A binder for this site on a bacterial Lcl C-terminal domain-containing protein faced a mixed chemical problem. The surface was mostly loops, with acidic side chains and exposed backbone lying among tyrosines, prolines and other greasy groups. Covering the oily parts risked burying the polar ones without partners.

The target sequence: MKKWVAISLLLLFSMGCSATKEVQVKEIGRTQRFVAYDNGIVKDLTTGLMWAAEDNGGAITWDEAKTYCRNYRVGGYEDWRMPTTEELKGLYNPRFRDPYPLAEGCKGVCHITRFIQLSCCPVWSWDGISEVETFFHFNLGPADWRDQSLETNHPRALPVRNN

The starting binder, a nanobody: QVQLVESGGGLVQAGGSLRLSCAASGFTVSNSYGRWYRQAPGKEREWVAAILRFGGITYYADSVKGRFTISRDNAKNTVYLQMNSLKPEDTAVYYCNVVKVDYDTPSAAYWGQGTQVTVSA

Co-folded model of the target and the binder:
Amino acid sequence: MKKWVAISLLLLFSMGCSATKEVQVKEIGRTQRFVAYDNGIVKDLTTGLMWAAEDNGGAITWDEAKTYCRNYRVGGYEDWRMPTTEELKGLYNPRFRDPYPLAEGCKGVCHITRFIQLSCCPVWSWDGISEVETFFHFNLGPADWRDQSLETNHPRALPVRNN
Amino acid sequence: QVQLVESGGGLVQAGGSLRLSCAASGFTVSNSYGRWYRQAPGKEREWVAAILRFGGITYYADSVKGRFTISRDNAKNTVYLQMNSLKPEDTAVYYCNVVKVDYDTPSAAYWGQGTQVTVSA
């Protein structure tokens, strides 16, 4: 009786709970490296990381961005976090030049896959050091951009999670 | 013939409320990124609020948090800004901005003409 109940729990995916728990995400875009889904998730097949398909849309402080990422629930996941600087650098590619309408006051082209929509190119990061606020600028790239504060725009929050 | 038309602006006393509407025609606001901006005389246009494509997520500038609410009604093809506890410093022309995201063609931003909000002391 208990053994068939365990099997029946798997079969319940098809009877009434399957649509709620096993909602089939539809792939809506794919490159060799990235897969975009219709629930707002982008998988990076090279790193195994999972990214939000969009940032928070506006100016945000570093502390608020950490909270935004920890509270992110897209896809039903509860383990979203602020990315490290190296994780963001891993998304940068100067060959990604697709135009996107940035937020008012933001300038440049964000050199990131077209599957991830940034409203502005700087993105907050946390490398695990308390009280040390960092960001990566997807227009300027991996050079030591932190010494070249040419933008008045505030960085955005872009949640990431381990797959 | 894509168009965004703002309405709901006007004159209101401090502490009052207004609801701005941004009605879209020629495209649907579903699966689009909605934003409100404002520009006071002699100042640069500033972002006010955003409604994201996923998760029902909204985000606000610090100056309006707790007072303003952005929303989207897909059935009415309209983005809203509910403004409560209005202050004289909220006086500005308010602009709707909608970004339609497309993976097959370039994403496009659309702007409304603006609607004046004036808050008297």

All structures and binding effects here were computed, and none was measured. Residues are numbered sequentially along each chain, not by an antibody scheme. Each mutant was compared with the parent sequence, meaning the leading design at that point.

## Mutant 1: V101I and Y103E

In the binder's CDR3, V101 rested against target Q117, and Y103 against target I28 and A36. If both replacements were made, the binder was predicted to bind far worse, so the parent sequence stayed. No reliable pose emerged. A charge on that nonpolar patch was a plausible cause, though the larger isoleucine may have contributed.

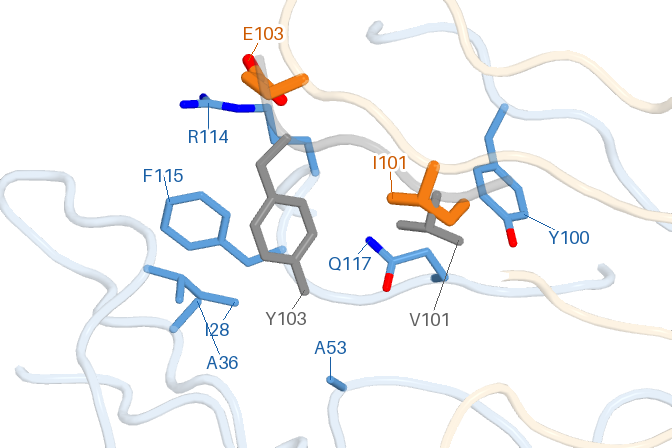
Y103E and V101I overlaid on the parent pose near target I28, A36 and Q117, with old side chains gray, new ones orange and target residues blue. Each close-up shows one of several predicted models, with close polar atoms joined by dashes; the text follows the consensus of the predictions, so the two can differ.

## Mutant 2: I57E and S107R

The binder's I57, in CDR2, lay against target Y68 and Y72, while its S107, in CDR3, met target Y100. Owing to these replacements, the modelled complex weakened sharply, and both were dropped. The binder could not be placed with confidence. Each put a charge beside aromatic rings, where shedding water may have been costly.

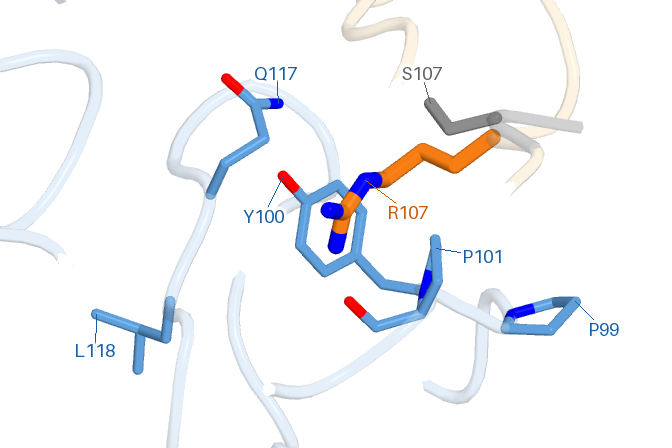
S107R overlaid on the parent pose near target Y100 and P101.

## Mutant 3: R53Y

R53, in the binder's CDR2, formed a salt bridge and a backbone hydrogen bond with target E54, plus a hydrogen bond to target Q117. Think of R53Y as a major predicted downgrade to binding, and one that was not kept. It gave no dependable pose. Tyrosine presumably could not replace arginine's charge and flexible reach.

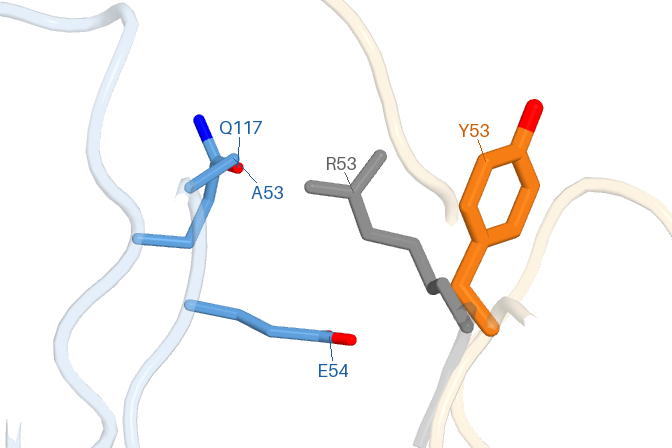
R53Y overlaid on the parent pose near target E54 and Q117.

## Mutant 4: G55Y

The binder's G55, also in CDR2, only grazed target V74. Predicted affinity for the G55Y mutant went down steeply, so glycine stayed. The binding geometry was unresolved. There may have been no room for a ring, or the loop may have needed backbone angles that glycine adopts most easily.

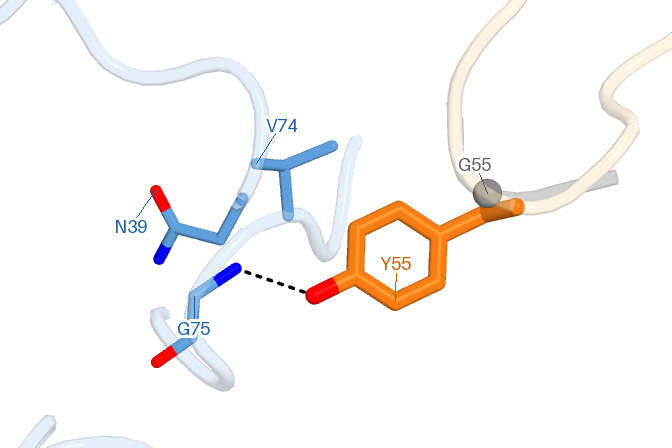
G55Y near target N39, V74 and G75.

## Mutant 5: R53S

This replacement put a small polar residue in place of the binder's arginine, which engaged target E54 and Q117. What R53S did, basically, was reduce predicted binding drastically, and it was discarded. No convincing pose was found. With both a large and a small neutral residue faring badly, the likely issue was the loss of arginine's long, charged hydrogen-bond donor.

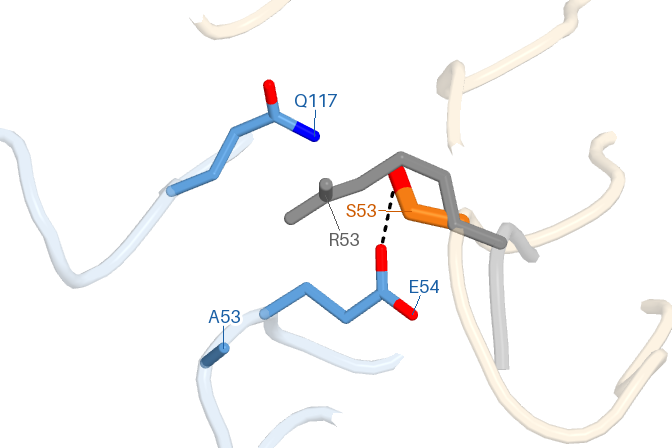
R53S near target A53, E54 and Q117.

## Mutant 6: R35K and F54L

The binder's R35, in CDR1, brushed target P101, L102, A103 and S119. Its F54, in CDR2, covered target N39, G40 and E54 and made a backbone hydrogen bond to the last. Should both be replaced, recognition of the target was expected to deteriorate severely, so neither change was kept. The pose was uncertain. Although conservative, both replacements removed a flat group, and either shape might have mattered.

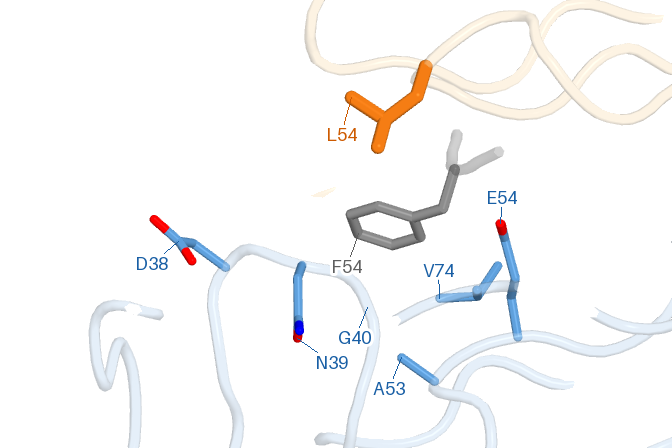
F54L overlaid on the parent pose near target N39, G40 and E54.

## Mutant 7: A50D

A50, in the binder's CDR2, made only glancing contact with target G57. If A50D was made, the binder was predicted to bind much worse, and alanine was retained. No trustworthy complex formed in the prediction. Aspartate probably pressed an unpaired charge against the backbone of an already acidic target loop.

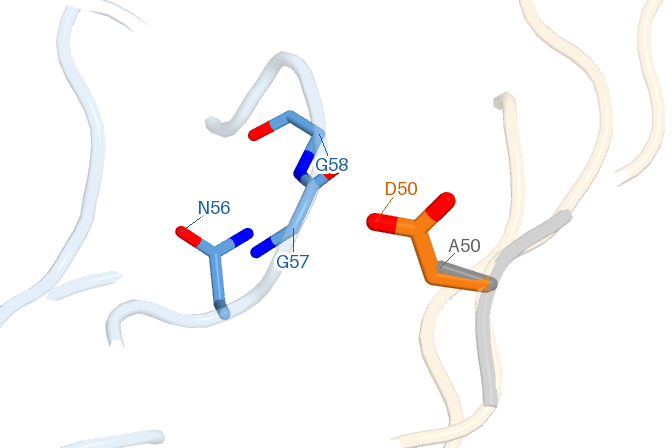
A50D overlaid on the parent pose near target N56, G57 and G58.

## Mutant 8: S32A and Y33V

In the binder's CDR1, S32 had no lasting target contact, while Y33 touched target G57 and S119 and hydrogen-bonded to the G57 backbone. Owing to this pair, the predicted complex strengthened, and the mutant became the parent sequence.

A32 still had no stable contact, and V33 merely skimmed target E54 and Y100. Elsewhere, binder T105 gained a backbone hydrogen bond to target R114. Removing the bulky ring may have let the loops settle differently, but the replacements were never tested separately.

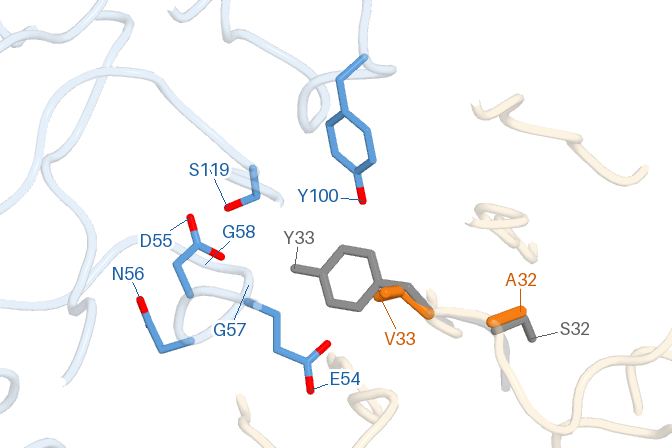
Y33V and S32A near target E54, G57, Y100 and S119.

## Mutant 9: G55Y and V99Y

The binder's G55 sat at the fringe of target V74, and its V99, in CDR3, nestled against target Y100 and P101. Think of this pair as a steep downgrade to predicted binding, which left the parent sequence in place. No pose was credible. G55Y had done similar damage alone, so little could be learned about V99Y.

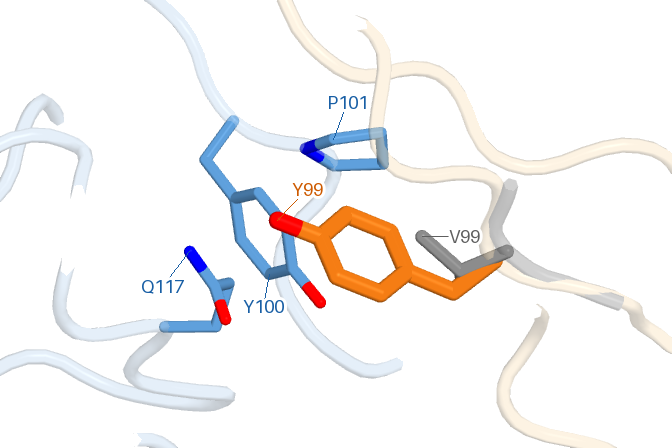
V99Y overlaid on the parent pose near target Y100 and P101.

## Mutant 10: L52F and R53Y

In the binder's CDR2, L52 leaned on target E54 and N56, while R53 now had hydrogen bonds to E54 and Q117 but no salt bridge. Predicted affinity for this mutant fell a long way, and it was set aside. Its placement was unreliable. Losing the arginine could have sufficed, leaving L52F's effect unknown.

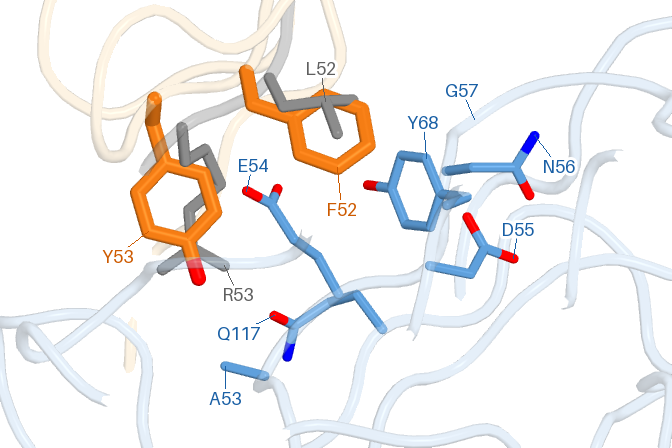
L52F and R53Y overlaid on the parent pose near target E54, N56 and Q117.

## Mutant 11: L52R and Y59F

Binder L52 contacted target E54 and N56. Binder Y59, also in CDR2, lay over target G58 and I60 and hydrogen-bonded to the backbone of target A59. What these replacements did, basically, was reduce predicted binding, so neither was adopted.

R52 formed salt bridges with target E54 and D55 and a hydrogen bond to the D55 backbone, and binder R35 and F54 gained contacts too. However, F59 lost its hydrogen bond while adding contact with target N56, and binder T105 lost its bond to target R114. Those losses, or the cost of burying arginine, may have outweighed the gains.

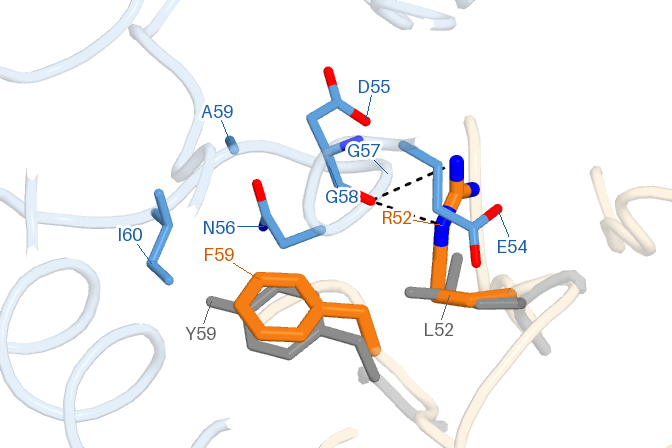
L52R and Y59F near target E54, D55, A59 and I60.

## Mutant 12: A109V

A109, in the binder's CDR3, sat against target P101. Should A109V be made, recognition was predicted to deteriorate, so the parent sequence stood.

Valine still touched P101, but the binder's framework pulled away elsewhere: W47 left target G58, K65 lost its salt bridge to target E64, and D62 lost an unfavorable approach to that same acid. The branched side chain may have tilted the binder.

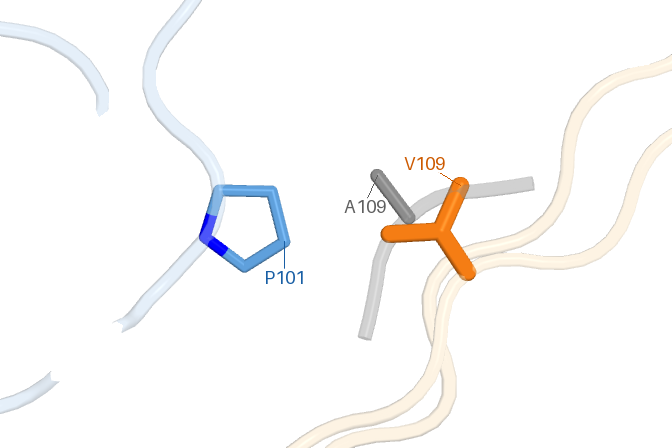
A109V beside target P101.

## Mutant 13: Y103L

By now the binder's Y103 touched target I28, A36 and F115, with a backbone hydrogen bond to target R114. If Y103L was made, the binder was predicted to bind better, and this became the parent sequence.

Leucine kept everything except the A36 contact. The patch seemed to suit a compact hydrophobic side chain, with no need for a ring or hydroxyl, which also fitted the earlier result with glutamate.

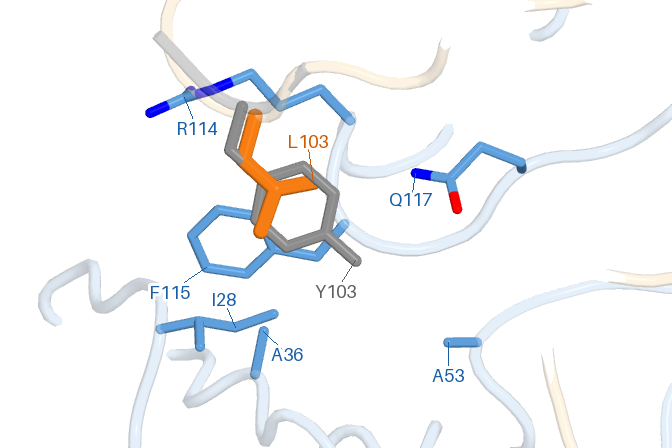
Y103L near target I28, A36, R114 and F115.

## Mutant 14: F54D

The binder's F54 spread across target N39, G40 and E54, its backbone hydrogen-bonded to E54. Owing to F54D, the modelled complex weakened greatly, and phenylalanine stayed. No pose could be trusted. Aspartate removed a broad surface and put negative charge near the target's glutamate. The ring's loss may also have hurt the earlier mutant carrying F54L.

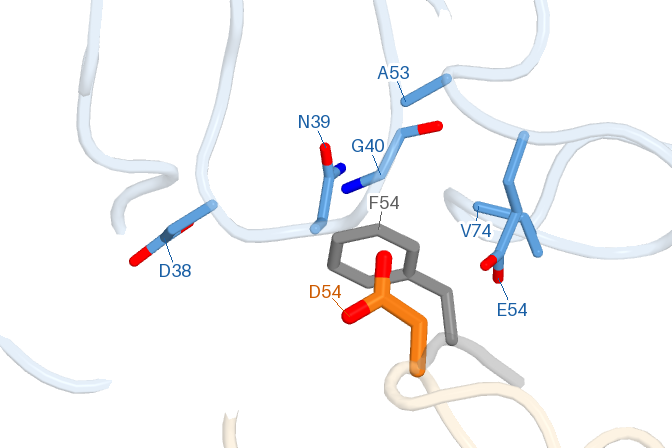
F54D overlaid on the parent pose near target D38, N39, G40 and E54.

## Mutant 15: I57V and A109S

Binder I57 rested on target Y68 and Y72, and binder A109 on target P101. Think of these two replacements as a predicted upgrade to binding, and both passed into the parent sequence.

V57 and S109 kept the same partners, while binder A50 settled against target G57. A slightly smaller residue at binder position 57 may have allowed a closer fit, but neither replacement could be credited alone.

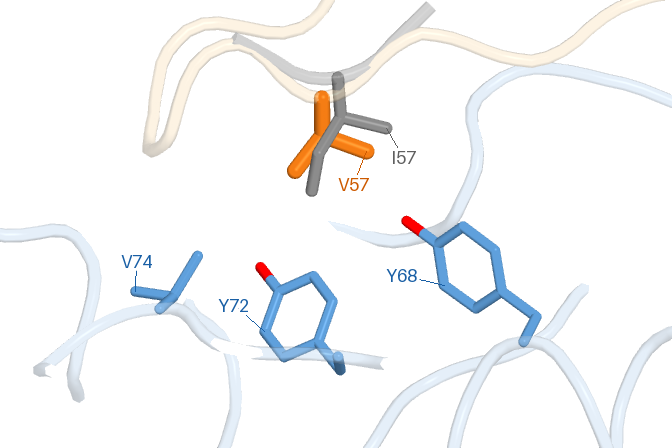
I57V near target Y68, Y72 and V74.

## Mutant 16: Y59F and L103Y

Binder Y59 now touched target I60 and hydrogen-bonded to target E64. Binder L103 met target I28 and F115, with its backbone bonded to R114. Predicted affinity for the double mutant went down, and it was not retained.

F59 gained contact with target N56 but lost the hydrogen bond, while Y103 regained target A36. Undoing the helpful leucine replacement probably cost something, and the missing hydroxyl may have added to that.

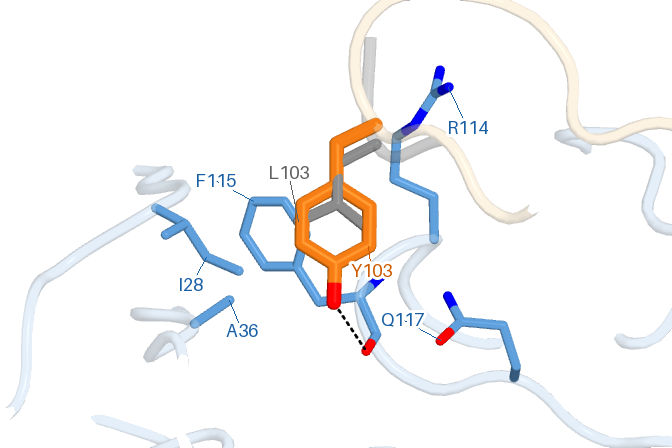
L103Y near target I28, A36, R114 and F115.

## What the target wanted

Mutant 15 was the best design overall, carrying S32A, Y33V, I57V, Y103L and A109S. It had a confidently modelled interface and was predicted to bind far better than the starting nanobody.

The final sequence: QVQLVESGGGLVQAGGSLRLSCAASGFTVSNAVGRWYRQAPGKEREWVAAILRFGGVTYYADSVKGRFTISRDNAKNTVYLQMNSLKPEDTAVYYCNVVKVDLDTPSASYWGQGTQVTVSA

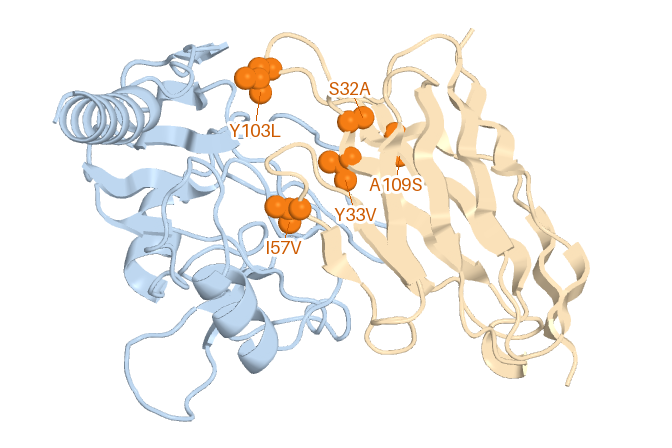
The final complex, with the target pale blue, the binder pale orange and side chains that differ from the start as orange spheres.

In the binder's CDR2, the predictions favored arginine at 53 for target E54 and Q117, phenylalanine at 54 over target N39 and G40, and glycine at 55. A small, uncharged residue suited 50, and valine at 57 fitted target Y68 and Y72. Leucine at 52 and the hydrogen-bonding tyrosine at 59 looked worth keeping, though neither was replaced alone.

In CDR3, the predictions favored leucine at 103 against target I28 and F115, with nearby backbone groups bonding to target R114. Compact residues at binder positions 99, 107 and 109 lined target Y100 and P101. In CDR1, alanine at 32 and valine at 33 were favored as a pair. The binder's framework added Y37, R45 and W111 around target E104, and K65 opposite target E64.

The predictions argued against acids at binder positions 50 and 54, extra bulk at 55, branching at 109 and, less certainly, charges on the hydrophobic patches. They favored modest side chains that fitted closely around the existing polar anchors, even when larger ones offered more contacts.